Interviewer: A helix-borne methionine lies at the center of this site on YtxJ, a bacillithiol system redox-active protein from Bacteroidota.

The target sequence, possibly a single domain, is MNWRSLNSEGDLNDIIEDSHQHPQAILKHSTRCGISAMVKKRLELQWEAKNPKISIYILDLLANRELSNTIAQKFDIQHESPQLILLQNGVSTYHASHIGISSSAVAKHIQS

The starting 77-residue minibinder is DPNETPIQREVREELEGVLADLNAGATVLMKRVKEIEADGSLSDEEKKRRIAAVMQVLLAMGVIYSRIMRELRRMAQ

The predicted pose of the binder on its target:
Amino acid sequence: MNWRSLNSEGDLNDIIEDSHQHPQAILKHSTRCGISAMVKKRLELQWEAKNPKISIYILDLLANRELSNTIAQKFDIQHESPQLILLQNGVSTYHASHIGISSSAVAKHIQS
Amino acid sequence: DPNETPIQREVREELEGVLADLNAGATVLMKRVKEIEADGSLSDEEKKRRIAAVMQVLLAMGVIYSRIMRELRRMAQ
């Protein structure tokens, strides 16, 4: 599994543009939170089997508070931690938080 | 928050402490997962079984965490 970093609005703009070619996922993650670490591991265990064609990015919440707020405002999704946001064709089509985050749940929300 | 009574504040603070303790416990268990992954004496299948066992406990902690977060959100209405 290949985590990519989301560190700037430029990165976000590229992700949104790329979502027109294939689905993009963003995980808001806190490196100081054991529950967030567990959720990240849960995704990793099944991601390649469930979502092999989806690019996934990690946003470090400790380093990127303003970017996290920008995402919440842009997609009208109340911030939570951890939180997964799925982008397709330039829009958010699914989001989940905490224990609701799983590779299987993401797979169910892929549009053909 | 401006309408919070002293008793409501006491309960909120206790629940926030429980969330902090759950996160600390999850951190300890995630360290155990990393130790299992790095253990050269274990086969891949042994690693998978041991990690699955620890992850079951972590998932149960995540369910409890989510219920407390929901209660805190309800109290903030």

How do they meet?

Designer: The structures and outcomes here are all computed, not measured. That methionine, the target's Met38, meets the binder's Met30, Leu58 and Leu59. The binder's first helix runs from the target's Gly34 and Ile35 to its Lys41, while the second reaches its Arg42 and the loop residue Ile99.

Interviewer: The first step is A26N/M61W/R73P. Does predicted binding improve?

Designer: No, it declines sharply, and no reliable pose emerges. The binder's Ala26 originally rests against the target's Gly34 and Ile35, while positions 61 and 73 hardly reach the target. Crowding or a proline-disrupted helix could be responsible.

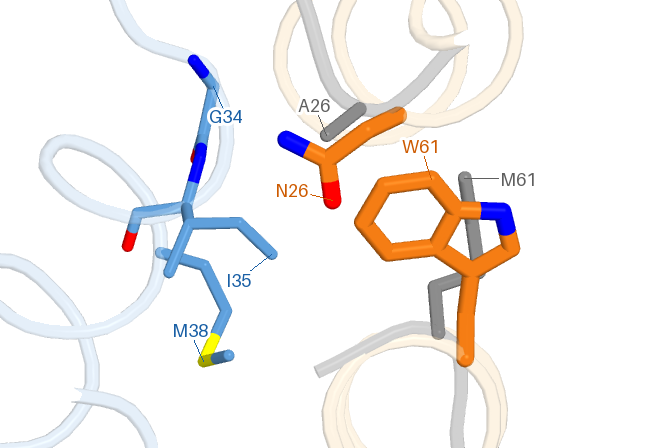
A26N and M61W near the target's Gly34, Ile35 and Met38, with old side chains gray, new ones orange and target residues blue. These views use one predicted model apiece and draw its polar contacts as dashes; the text follows the consensus of the predictions, so the two can differ.

Interviewer: What does M30I/S66N do to affinity?

Designer: Predicted affinity holds steady. The binder's Ile30 keeps methionine's contacts with the target's Ala37 and Met38 but misses Lys41, which the binder's Val33 picks up. Asn66 settles against the target's His98. These changes may balance, and the parent sequence, our best so far, stays.

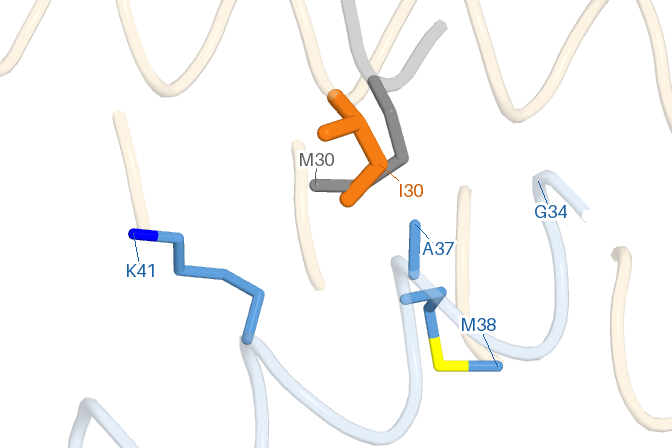
M30I beside the target's Ala37, Met38 and Lys41.

Interviewer: Would T27Y/M30Y/M61F make the binder better or worse?

Designer: Much worse, by prediction. The binder's Tyr27 loses threonine's hydrogen bond to the target's Gly34 backbone, Tyr30 loses the target's Met38, and Ala26 comes off its Ile35. The rings may be too bulky for helices lying this close.

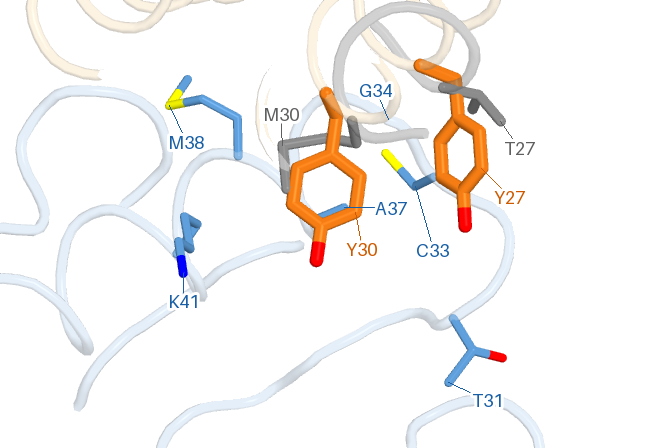
M30Y and T27Y near the target's Gly34, Ala37, Met38 and Lys41.

Interviewer: Does N23T/L59G help it stick?

Designer: No, modelled binding worsens. The binder's shorter Thr23 touches the target's Cys33 but lacks asparagine's hydrogen bond to the Ile35 backbone. Gly59 gives up leucine's packing against the target's Met38 and Arg42. New contacts with its His98 apparently cannot compensate.

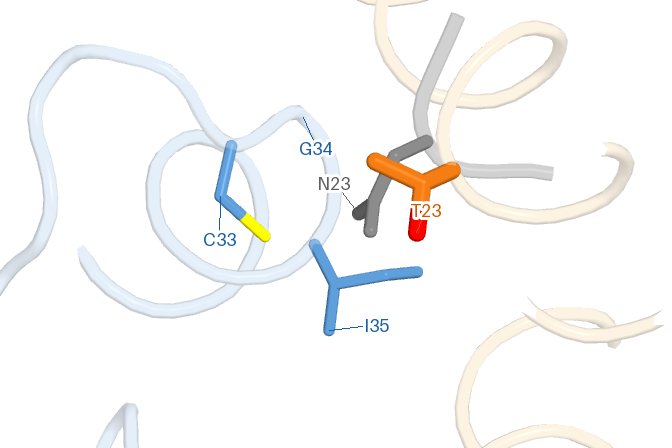
N23T beside the target's Cys33, Gly34 and Ile35.

Interviewer: Against the parent sequence, is M30G/L59A an improvement?

Designer: No, predicted binding falls a long way. Both substitutions strip hydrophobic bulk from around the target's Met38. The binder shifts, and its Asn23 loses the hydrogen bond to the target's Ile35, suggesting that this bulk helps seat the helices.

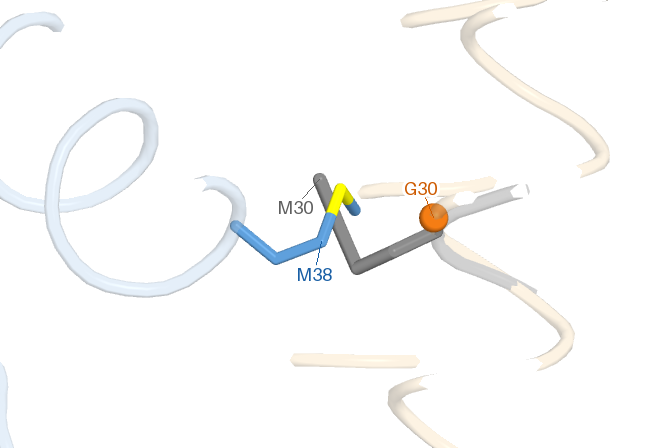
M30G near the target's Met38, with the old binder laid onto the new pose.

Interviewer: How does E37N/L59W/G62I affect affinity?

Designer: It drops steeply in the prediction, leaving no trustworthy pose. Asparagine removes the charge that pairs the binder's Glu37 with the target's Lys41. The other substitutions add bulk near the target's Met38, where glycine may have left necessary room. Their effects cannot be separated.

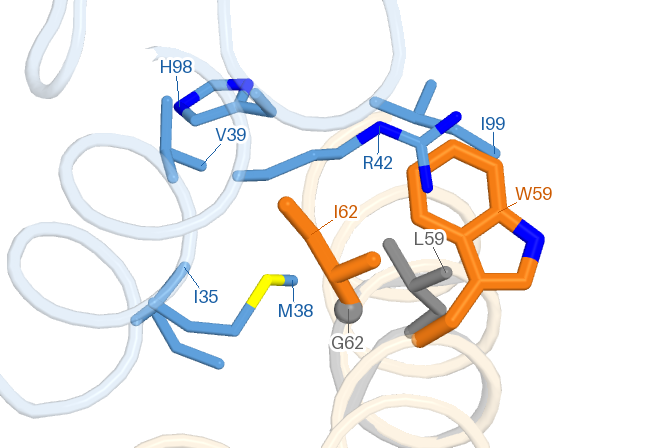
G62I and L59W near the target's Ile35, Met38, Arg42 and Ile99.

Interviewer: Better or worse with A26H/M61E?

Designer: Far worse, as modelled. The binder's His26 keeps alanine's contacts and also reaches the target's Met38, while Glu61 loses methionine's faint touch on its Ile35. The contacts explain little, though polar groups may sit poorly by this hydrophobic patch.

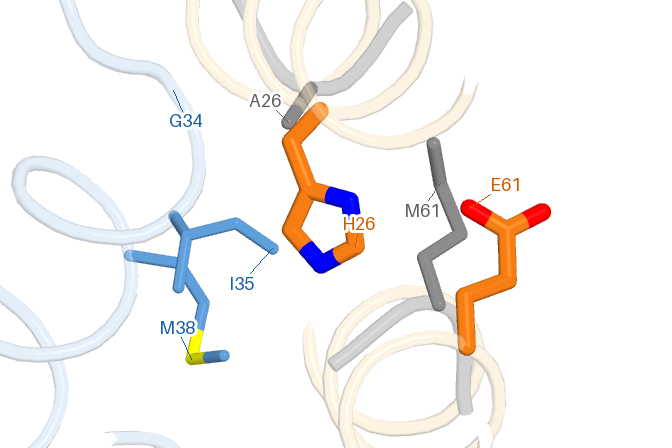
A26H and M61E near the target's Gly34, Ile35 and Met38.

Interviewer: Does T27S/L59I make it stick better?

Designer: Yes, predicted binding improves, and this becomes the parent sequence. The binder's Ser27 retains a hydroxyl and the hydrogen bond to the target's Gly34 backbone. Ile59 keeps the target's Arg42 and trades Met38 for Ile99. Its branched shape may fit better, though either substitution could supply the gain.

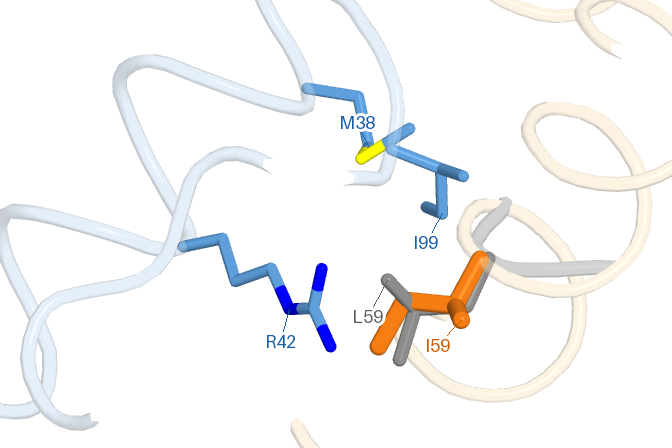
L59I among the target's Met38, Arg42 and Ile99.

Interviewer: Does V33I/L58A improve on that?

Designer: No, computed binding is on a par. The binder's Ile33 only grazes the target's Lys41, as valine does. Ala58 still meets the target's Met38, so leucine's length seems dispensable.

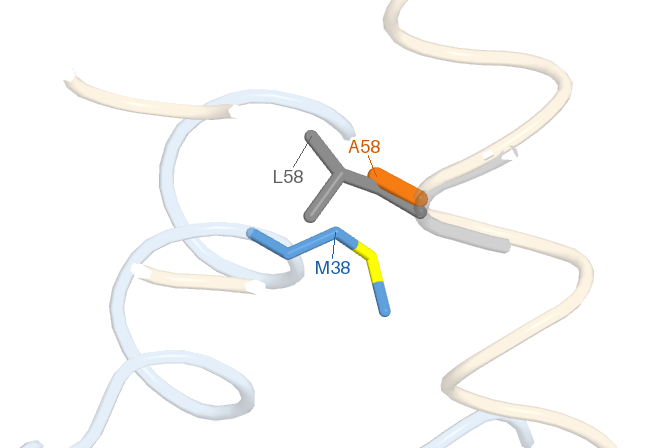
L58A beside the target's Met38.

Interviewer: What happens to affinity with L58V/I59D?

Designer: The prediction lowers it. The binder's Val58 touches the target's Met38 and Arg42, while Asp59 forms a salt bridge with that arginine and a hydrogen bond to Gln46. But the pose shifts, pulling the binder's Asn23 and Ala26 from their contacts with the target's Ile35. The new bridge apparently costs more than it brings.

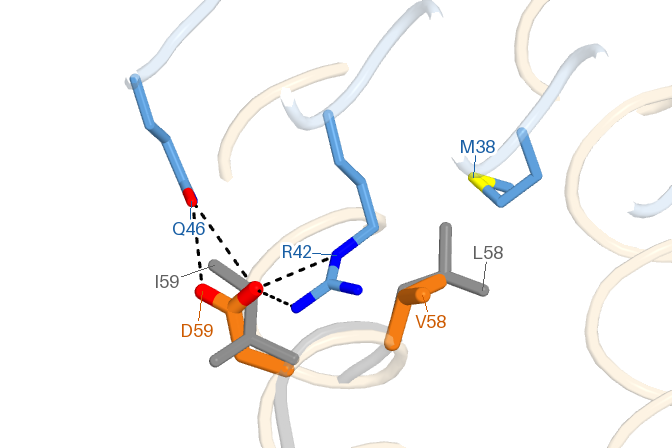
I59D and L58V near the target's Met38, Arg42 and Gln46, with the old binder laid onto the new pose.

Interviewer: Would L58A/S66T be better or worse?

Designer: Neither, by prediction, so the parent sequence stands. The binder's Ala58 again holds the target's Met38. Where serine only brushes the target's His98 and Ile99, Thr66 packs against both and hydrogen-bonds to the Ile99 backbone. The binder's Val63 gains contact with Ile99 as its Ile59 loses it, perhaps evening things out.

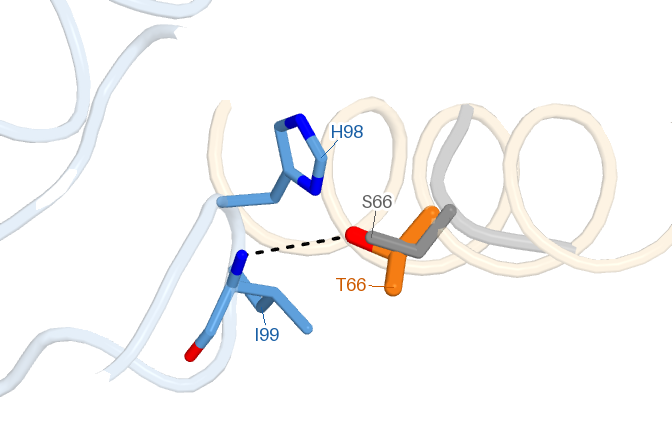
S66T beside the target's His98 and Ile99.

Interviewer: Does N23F/A26S strengthen the hold?

Designer: No, the modelled hold is much weaker. The binder's Phe23 touches the target's Cys33, but its side chain cannot replace asparagine's hydrogen bond to the Ile35 backbone. Ser26 makes that bond instead, yet Ser27 loses its own to the target's Gly34. This backbone seems to favor the original arrangement of partners.

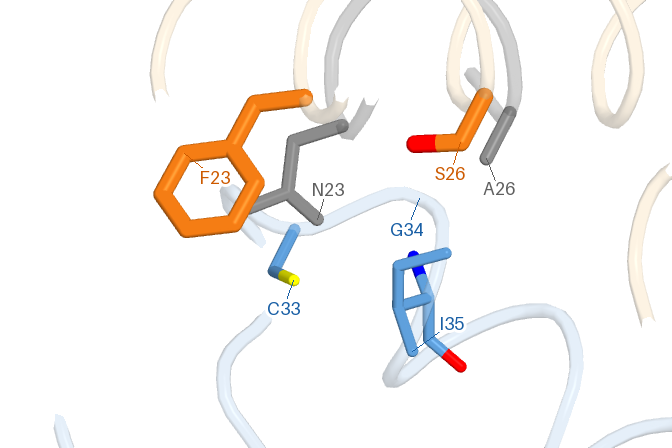
A26S and N23F against the target's Cys33, Gly34 and Ile35.

Interviewer: Is binding improved with E37K/L58T?

Designer: No, it is predicted to decline heavily. The binder's Lys37 puts a positive charge beside the target's Lys41, replacing a salt bridge with likely repulsion. That is the clearer suspect, although Thr58, still touching the target's Met38, could contribute.

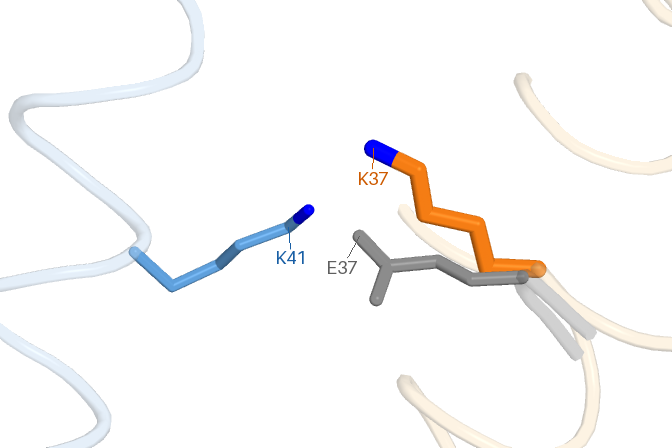
E37K beside the target's Lys41.

Interviewer: What does M30F/V33W/V63A do to affinity?

Designer: It greatly lowers the computed affinity, and no dependable pose remains. Rigid rings replace the binder's flexible Met30 and small Val33, both near the target's Lys41, while position 63 shrinks near its Ile99. Crowding is plausible, as with tyrosine at 30.

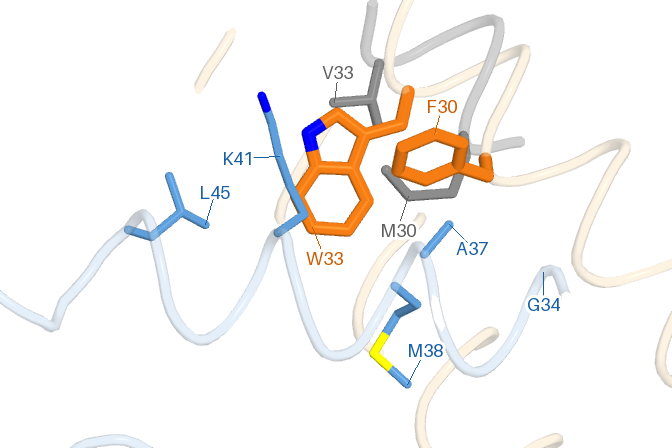
M30F and V33W near the target's Ala37, Met38, Lys41 and Leu45.

Interviewer: Is M61A/Y65Q better or worse?

Designer: Neither, as predicted. The binder's Ala61 skims the target's Ile35 just as methionine does, and Gln65 takes over tyrosine's packing there. That contact does not appear to need a ring.

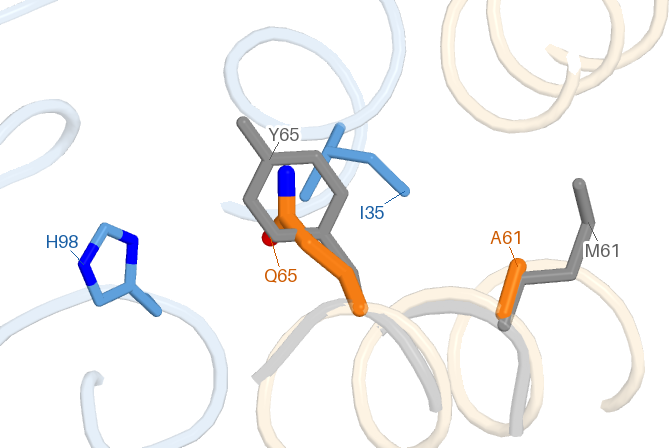
Y65Q and M61A near the target's Ile35 and His98.

Interviewer: Does L58A/M61L/S66T make it stick better?

Designer: Yes, modelled binding improves, and all three enter the parent sequence. The binder's Ala58 keeps the target's Met38, and Thr66 again grips its His98 and Ile99. Since L58A/S66T alone is neutral, Leu61 seems to tip this combination. It scarcely touches the target's Ile35, so its contacts do not explain why.

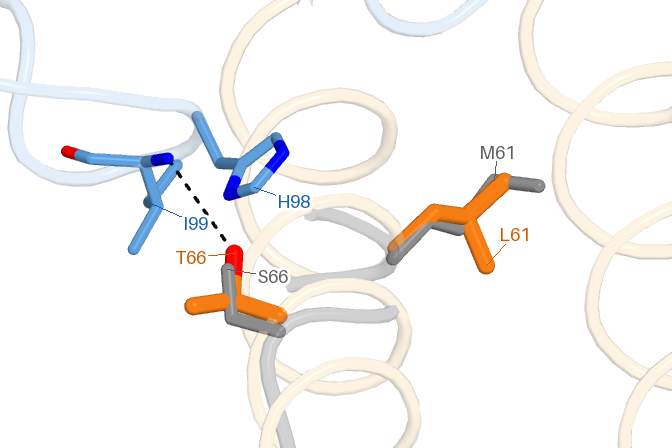
S66T and M61L, with the target's His98 and Ile99.

Interviewer: Does T66M/R73W improve on this parent sequence?

Designer: No, predicted binding declines. The binder's Met66 keeps the packing but has no hydroxyl for the target's Ile99 backbone. Trp73 makes no lasting contact, whereas Arg73 in this parent sequence forms a salt bridge with the target's Glu80. Either polar loss could matter.

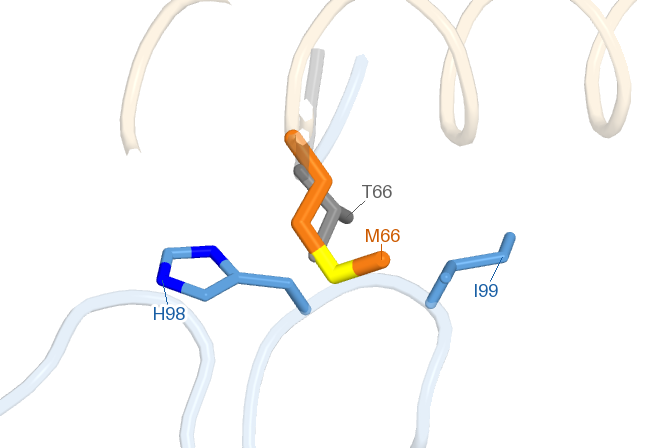
T66M beside the target's His98 and Ile99.

Interviewer: How does I64P/M69R change affinity?

Designer: It raises the predicted affinity, and both substitutions are carried forward. The binder's Arg69 lies against the target's His98, which methionine hardly reaches. Its Ile59 also gains the target's Met38, and its Arg73 gains Gln78. Position 64 has no stable target contact either way. Proline usually strains a helix and might adjust this one, but its share is unknown.

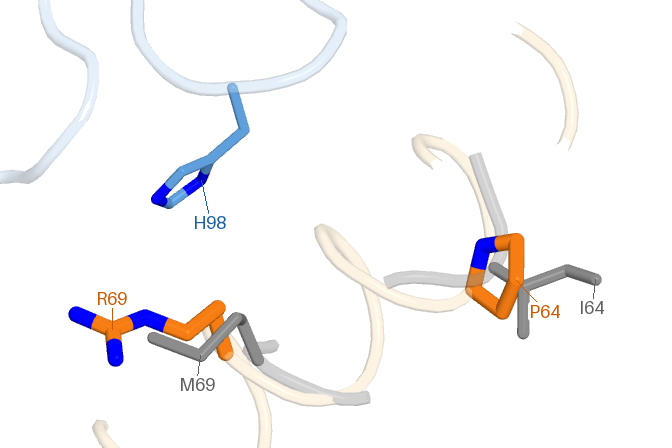
M69R and I64P, with the target's His98.

Interviewer: Would A26F/R69G be better or worse?

Designer: Much worse, in the prediction. The binder's Phe26 reaches the target's Met38 while Ala58 and Ile59 lose it, as though the ring wedges them away. Gly69 abandons the target's His98, and so does Thr66.

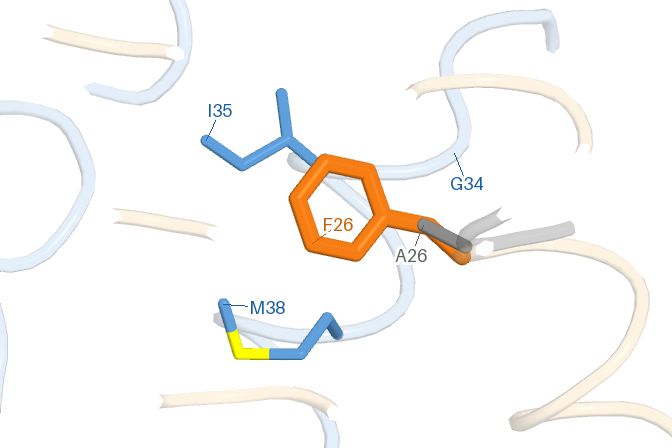
A26F against the target's Gly34, Ile35 and Met38.

Interviewer: Which design comes out best overall?

Designer: The one carrying T27S/L58A/L59I/M61L/I64P/S66T/M69R. It has a confidently modelled interface and is predicted to bind far better than the start.

Its sequence is DPNETPIQREVREELEGVLADLNAGASVLMKRVKEIEADGSLSDEEKKRRIAAVMQVAIALGVPYTRIRRELRRMAQ

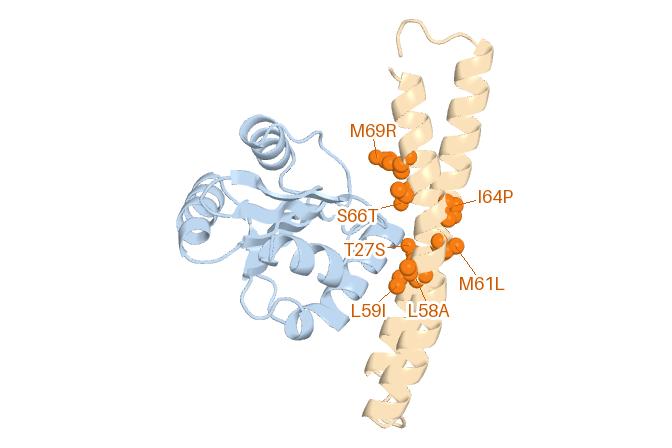
The final complex, with the target pale blue, the binder pale orange and side chains that differ from the start as orange spheres.

Interviewer: What does this target want from a binder?

Designer: The predictions favor a close hydrophobic fit around the target's Met38, supplied by the binder's Met30, Met55 and Ile59, with alanine sufficient at 58. At the target's Gly34 and Ile35, they favor the binder's Asn23 bonding to the backbone, a small Ala26, and serine or threonine at 27. The target's Lys41 suits an acidic partner at binder position 37.

Along the target's loops, the favored binder has Thr66 bonding to the Ile99 backbone, Arg69 against His98, and Arg73 reaching Gln78 and His79. Its position 65 accepts tyrosine or glutamine, and leucine helps at 61 alongside Ala58 and Thr66.

The predictions disfavor designs with rings at binder positions 23, 26, 27 or 30, glycine at 30, a tiny, very bulky or acidic residue at 59, or a positive charge at 37. Because these substitutions come in combinations, each individual preference remains an inference.